Designing a small protein binder for lipoprotein LppV

An arginine next to a proline, where a strand gives way to a loop, marks this site on lipoprotein LppV from Lolliginicoccus. Nearby lie strand valines, further charged residues and a loop bearing a leucine. Every structure and binding outcome here is a computed prediction, and none comes from an assay.

Target sequence: MPIISAALAVSGCGEAMNNPYNHSEQEVAHAAATLRGLPALEETEAQIVAVVAKIKAAASRINAGLQWEEARPRRAGGCGGAFANTDGSSVTMAVWVSDTPIPDNDWPAILRAARDIAAGSGITGIAVRADKPGHHDVVLTGEAGTRIALGTKLAASISSETGCRYTAQDMPTGIAKG

Starting sequence of the 78-residue binder: MTKEEKAEAFLEYFLKNAKVSSAENLDAHLMKYLRKFNREELDEEFSEEVYDEYMDALIEQHGLSSMEELVEAVDAAL

The two are predicted to dock like this:
């Protein structure tokens, strides 16, 4: 009896046509090829953790009142955006917070230090999300979703993400990054 | 205190005391302040499971559907 009702359910209509969030097979293959040309997840994470540690140290050297505390721990997950249908993975690193905000007088020097340190690891892009008295926020960007966000308002924070990568285990042997 | 009462007390504590860096990091600030609230106001241990319990209670008690809706509501109230 319920079999006919299940067969007549229109539940299949949800996958029938052009979902704007579905990627074509060609798009997924292209995204996967992009990921195989990038360093493994573990290497990327280690690099960004080191960059963030140097940025925190430089910021605190410029202003000793900046004391960084882990607010949200590291989380692993899948990929979004252009890479959502790949087998890639990503890590959102721990979020660091200073209860003392970065003062306007220190912001230019701290931002310059952060940009120089990040550029040493190929993280050379920048998007400014806020730049006014008492409120500054930038995102330093690299490849395939690599990012470091540095912001200040009533407190200061630094957050980071590897972007989409294959784990070392999932990368084909003999296909080196590059 | 019931779990529901603790969650509302925490929300009141957060709205009164929190200094945040951005809306994008509000969940990180919620977690940091809950750790402080648990330790200092309740003399209770913090864990990520406790954090999830508090957030789930607030979501339910305020008629919301998700953590994203909770974050948006808290941001608007700050």
């Amino acid at each position: 009896m319920p079999i006919i009702s299940a067969a007549l359910a229109v539940s299949g209509c949800g996958e029938a046509m052009n979902n704007p969030y579905n990627h074509s097979e060609q798009e997924v293959a292209h995204a996967a090829a992009t990921l195989r040309g990038l360093p493994a997840l573990e290497e990327t994470e280690a690099q960004i953790v080191a960059v963030v540690a140097k940025i925190k140290a430089a910021a605190s050297r410029i202003n000793a009142g900046l004391q960084w505390e882990e607010a949200r721990p590291r989380r692993a997950g899948g990929c979004g955006g252009a890479f959502a249908n790949t087998d890639g993975s990503s890590v959102t690193m721990a979020v660091w917070v200073s209860d003392t905000p970065i003062p306007d007088n220190d912001w230019p020097a701290i931002l310059r230090a952060a940009r120089d340190i990040a550029a040493g690891s190929g993280i050379t892009g920048i998007a400014v999300r806020a730049d006014k008295p008492g409120h500054h926020d930038v995102v330093l960007t690299g490849e395939a979703g690599t990012r470091i966000a540095l912001g200040t308002k009533l407190a200061a924070s630094i957050s980071s993400e590897t972007g989409c990568r294959y784990t070392a285990q999932d990368m084909p042997t003999g296909i080196a990054k590059g | 205190m019931t779990k529901e009462e603790k969650a509302e007390a925490f929300l009141e504590y957060f709205l009164k005391n929190a200094k945040v860096s951005s809306a994008e990091n509000l969940d990180a600030h919620l977690m940091k302040y809950l750790r402080k609230f648990n330790r200092e106001e309740l003399d209770e241990e913090f864990s990520e499971e406790v954090y999830d319990e508090y957030m789930d209670a607030l979501i339910e008690q305020h008629g919301l559907s998700s953590m994203e809706e909770l974050v948006e509501a808290v941001d608007a109230a700050l």

The binder meets the site mainly through a loop, including positions 19 to 25, and its second helix, including 27 to 35. Each variant changes the template, meaning the best binder so far.

What happens with A to S at position 23 and H to Y at position 29? A23 has no steady contact, while H29 rests on target V97. The predicted effect is positive, and this becomes the template. S23 stays free, but Y29 reaches target A155 as well as V97, suggesting that the larger ring bridges these nonpolar residues, although some backbone hydrogen bonds elsewhere disappear.

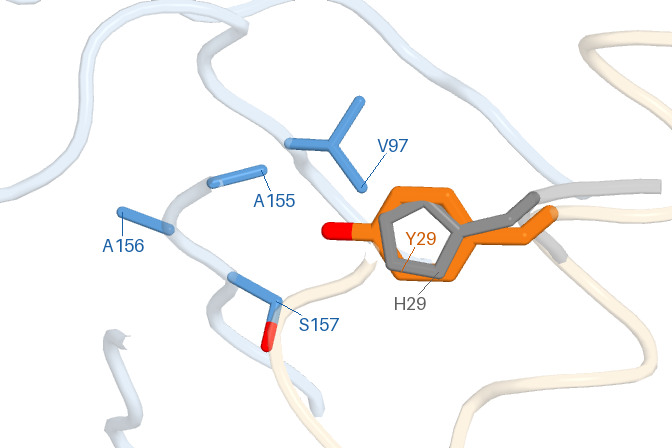
H to Y at position 29 near target V97 and A155, with the old side chain gray, the new one orange and target residues blue. Throughout, dashed lines are the polar contacts of just the one model drawn; a bond that most other predictions lack is treated as absent in the text.

How does the binder fare with S to H at position 21, S to N at 22 and K to E at 32? S21 hydrogen-bonds to target S157, S22 grazes D137, and K32 lies against E69, A71 and V97 while pairing with D99. A far weaker binder is expected, with no reliable placement. Glutamate may be repelled by the target's acids, and histidine may crowd its neighbors.

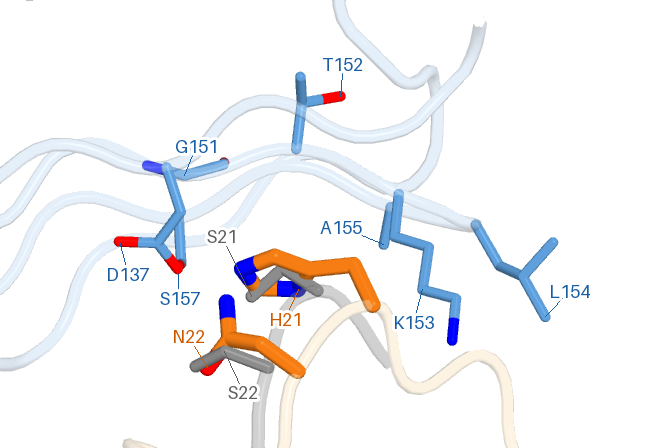
S to H at 21 and S to N at 22, overlaid on the template's pose near target D137 and S157.

What about K to Y at position 19, V to W at 20 and S to K at 22? K19 leans on target L154, V20 hydrogen-bonds to it backbone to backbone, and S22 brushes D137. The combination is predicted to be very harmful. No convincing pose emerges, perhaps because bulkier side chains disturb the backbone pairing.

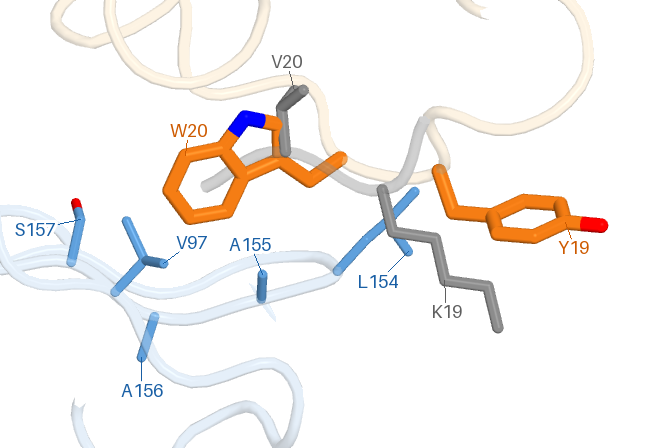
K to Y at 19 and V to W at 20, overlaid on the template's pose near target L154 and A155.

What follows from K to I at position 19, S to A at 21 and Y to F at 29? The old residues touch target L154, A156 and S157, and V97 and A155, respectively. The predicted effect is strongly negative, and the pose is uncertain. Hydroxyls vanish at 21 and 29 while 19 gains a branched side chain, so the cause cannot be isolated.

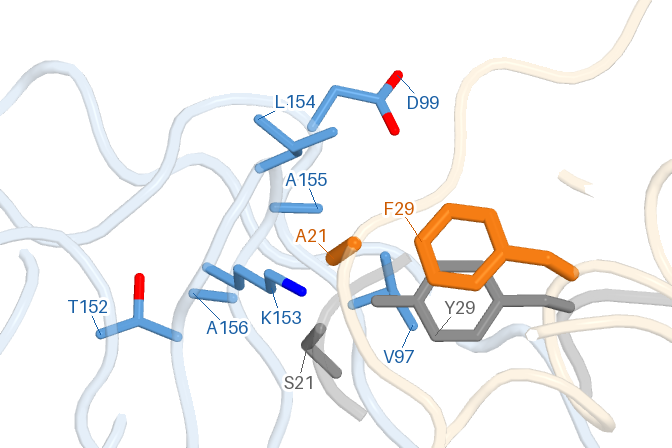
S to A at 21 and Y to F at 29, near target V97, A155 and A156.

How do E to Q at position 24 and D to Q at 27 play out? E24 forms salt bridges with target R129 and R147, and D27 with R72 and R75. The pair is predicted to be harmless but no improvement, so the template stays. Q24 rests on R129, Q27 skims R75, and binder S22 gains a hydrogen bond to D137. These salt bridges seem dispensable, perhaps because water competes for exposed charges.

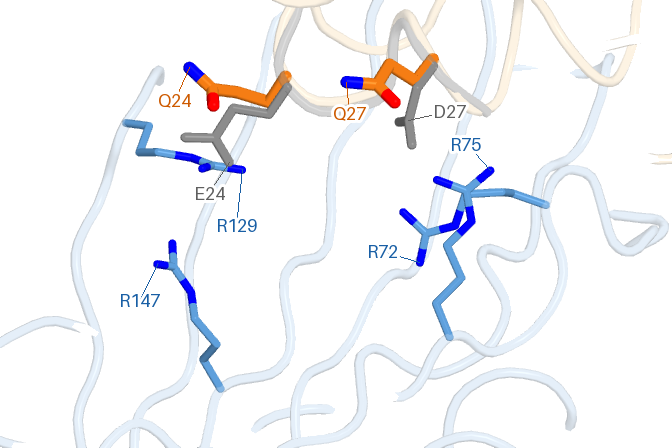
E to Q at 24 and D to Q at 27, near target R72, R75, R129 and R147.

What comes of K to M at position 19 with E to W at 48? K19 contacts target L154, and E48, in the third helix, just reaches P73. This variant is expected to be a much weaker binder, with no dependable pose. Both changes trade charge for a hydrophobic group, but the old contacts do not explain the loss.

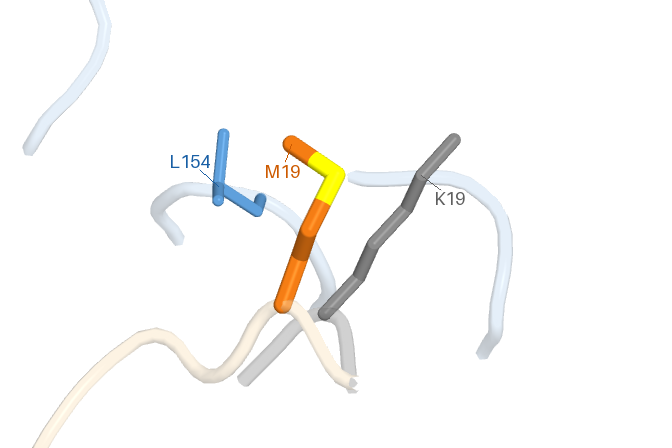
K to M at 19, overlaid on the template's pose beside target L154.

And E to K at position 24 with A to E at 28? E24 pairs with target R129 and R147, while A28 sits against V95. The predicted effect is sharply negative, leaving the placement unresolved. Lysine would face like charges, and glutamate would bring bulk and charge to a valine, so either could be responsible.

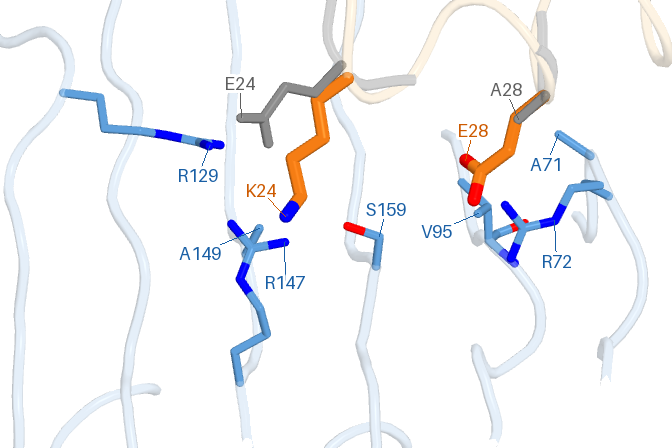
E to K at 24 and A to E at 28, overlaid on the template's pose near target V95, R129 and R147.

Where do D to Y at position 27, R to K at 35 and E to D at 48 lead? D27 pairs with target R72 and R75, R35 grazes E70 and A71, and E48 grazes P73. Predicted binding falls steeply, and no trustworthy pose remains. Since glutamine was tolerated at 27, tyrosine's bulk is a likelier problem than lost charge, though the other changes may matter.

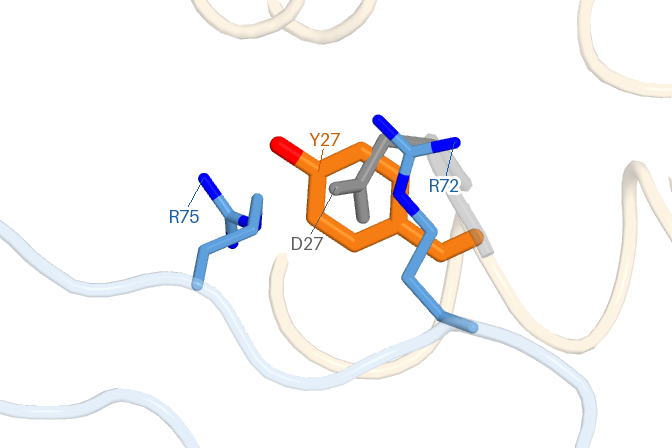
D to Y at 27, beside target R72 and R75.

What results from K to Q at position 19, E to A at 24 and E to Y at 48? K19 touches target L154, E24 pairs with R129 and R147, and E48 brushes P73. Together they are predicted to be very harmful. Q19 keeps L154 and Y48 settles on P73, but A24 hardly reaches R129 and binder K32 leaves A71. Lost coverage of R129 may contribute.

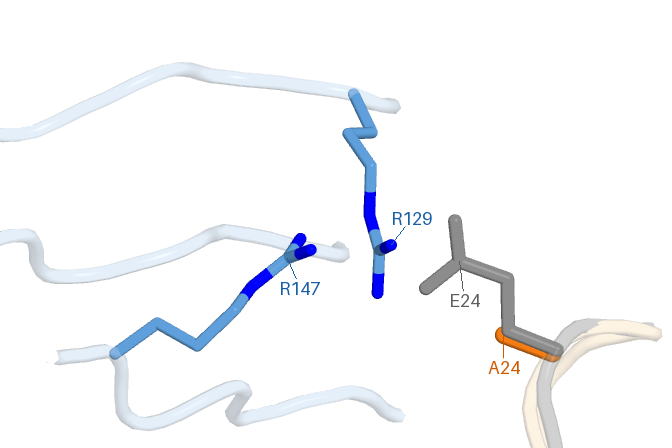
E to A at 24, beside target R129 and R147.

How about A to D at position 28 and A to E at 76? A28 lies on target V95, whereas A76, in the fourth helix, has no lasting contact. A much weaker binder is expected, and its pose is unclear. An acid may sit poorly against valine, although the distant change is not cleared.

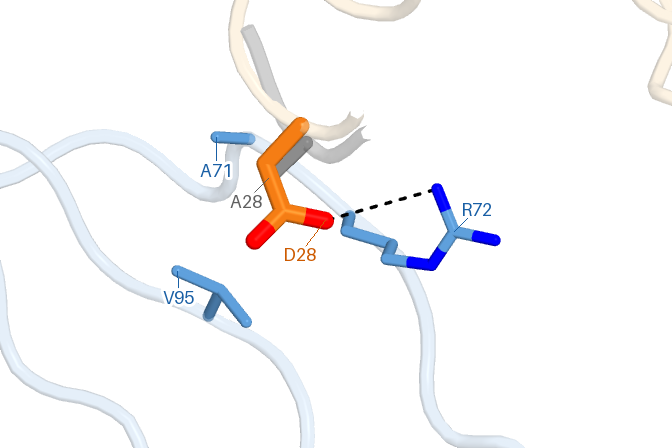
A to D at 28, near target A71, R72 and V95.

What if A to D at position 28 comes with E to D at 24? Again A28 contacts target V95, and E24 pairs with R129 and R147. The predicted effect is heavily negative, without a credible pose. The recurring aspartate at 28 is the likelier cause, since 24 keeps its charge.

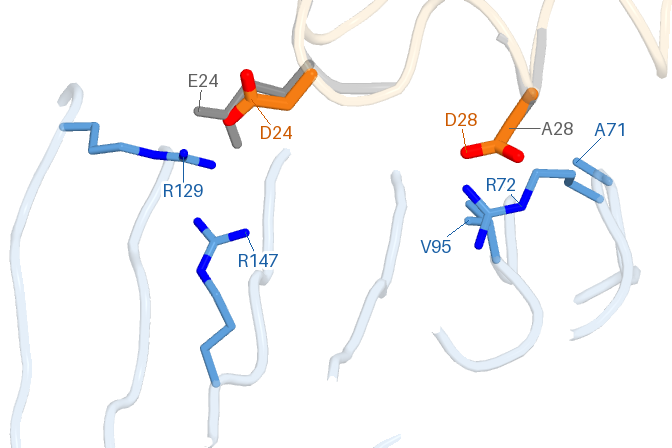
A to D at 28 and E to D at 24, overlaid on the template's pose near target V95, R129 and R147.

What do D to E at position 27, M to Y at 31 and E to D at 68 bring? D27 pairs with target R72 and R75, M31 covers R72 and P73, and binder E68 has no steady partner. The set is predicted to be helpful and becomes the template. E27 gives up R75 but lies along R72 as well as pairing with it, Y31 covers R72 and P73, and D68 stays free. Binder N25 also gains a hydrogen bond to S159. A longer acid and a flat ring may cradle the arginine better, though no change is tested alone.

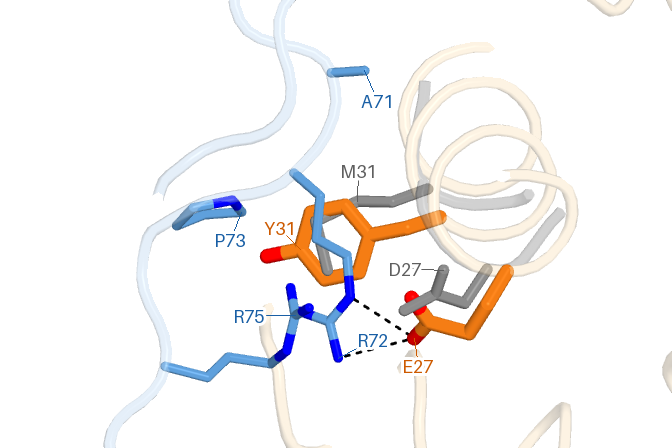
M to Y at 31 and D to E at 27, near target R72, P73 and R75.

What is the effect of E to D at position 24 with A to L at 57? E24 rests on target R129 and pairs with it and R147, while A57 makes no steady contact. Predicted binding is about unchanged, and the template stands. D24 retains only R129 and L57 stays free, suggesting that R147 matters little.

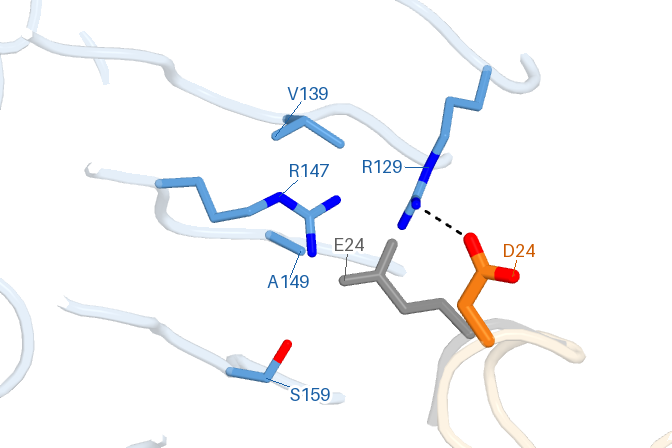
E to D at 24, near target R129 and R147.

How do Y to W at position 31 and R to T at 35 compare? Y31 covers target R72 and P73, and R35 hydrogen-bonds to the backbone of E70. The predicted effect is negative. W31 keeps its partners, but T35 loses contact, binder E27 no longer lies along R72, and binder E48 loses a salt bridge to it. Threonine is probably too short, and tryptophan may unsettle its neighbors.

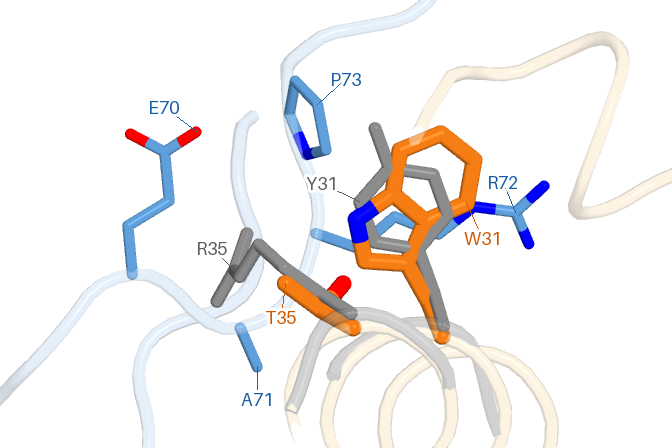
Y to W at 31 and R to T at 35, near target E70, R72 and P73.

What happens when E to D at position 24 joins N to V at 25? E24 engages target R129 and R147, and N25 hydrogen-bonds to S157 and S159. This is expected to be a stronger binder, and both changes enter the template. D24 holds R129, V25 trades hydrogen bonds for nonpolar contact with V95, and binder S21 and S22 gain contacts with A155 and D137. Because aspartate at 24 made little difference in the variant with L57, valine probably drives the gain.

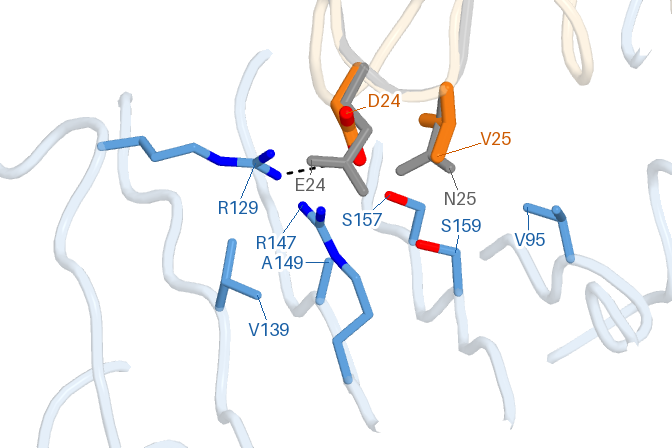
E to D at 24 and N to V at 25, near target V95, R129, S157 and S159.

What about S to A at position 21, Y to F at 31 and M to Y at 67? S21 nestles against target A155 to S157 and hydrogen-bonds to S157, Y31 covers R72 and P73, and M67 has no steady contact. The set is predicted to be harmful. A21 and F31 keep their neighbors and Y67 grazes R72, but the S157 hydrogen bond goes, and binder E27 and A28 no longer press on R72. Either missing hydroxyl could matter.

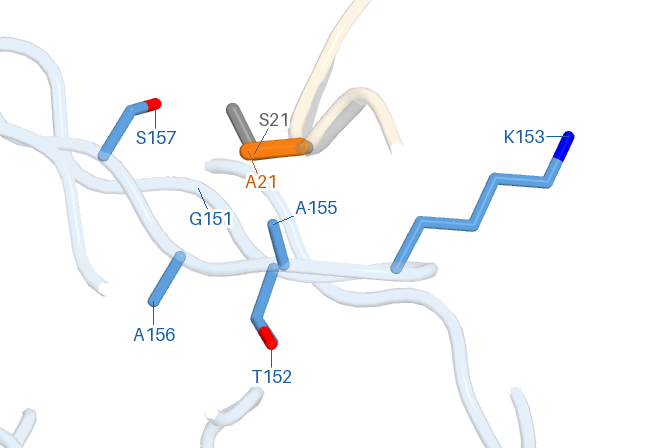
S to A at 21, near target A155, A156 and S157.

How does S to A at position 21 fare with A to D at 28? S21 hydrogen-bonds to target S157, and A28 touches R72 and V95. A weaker binder is expected. A21 gains a backbone hydrogen bond with K153 and D28 a salt bridge with R72, but the S157 bond is lost, binder V25 leaves V95, and E27 stops lying along R72. Aspartate fits in this template, yet seemingly at its neighbors' expense.

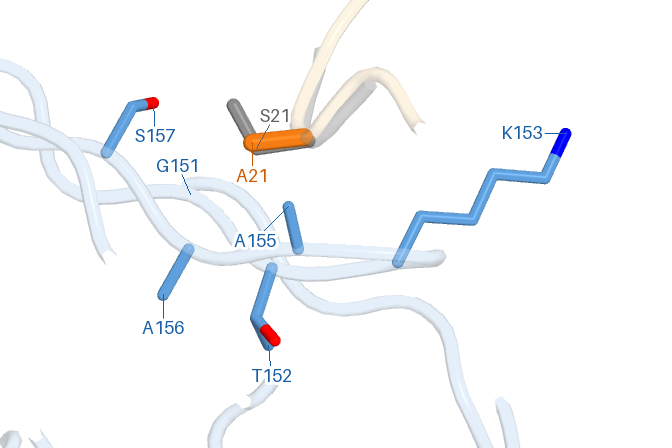
S to A at 21, near target K153, A155 and S157.

The best design is therefore the template that introduced V25, which also carries S23, D24, E27, Y29, Y31 and D68. It is predicted to bind far better than the start, with a confidently modelled interface.

Final sequence: MTKEEKAEAFLEYFLKNAKVSSSDVLEAYLYKYLRKFNREELDEEFSEEVYDEYMDALIEQHGLSSMDELVEAVDAAL

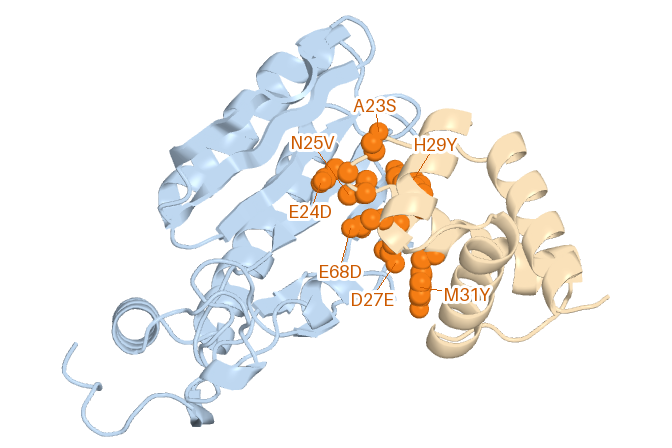
The final complex, with the target pale blue, the binder pale orange and side chains that differ from the start as orange spheres.

For this target, the predictions favor surrounding R72 with binder E27, Y31 and E48, and covering target V95, V97 and A155 with nonpolar V25, small A28 and aromatic Y29. In the binder's loop, they favor keeping K19 and V20 against target L154, serines at 21 and 22 for S157 and D137, and an acid or glutamine at 24 beside R129. Long, basic K32 and R35 suit the target's E69 and D99 and the backbone of E70, respectively.

They disfavor acids at 28, reversed charges at 24 or 32, replacing K19 or S21, and shortening R35, although all these changes were tried in combination with others. Overall, they favor close packing over simply adding salt bridges.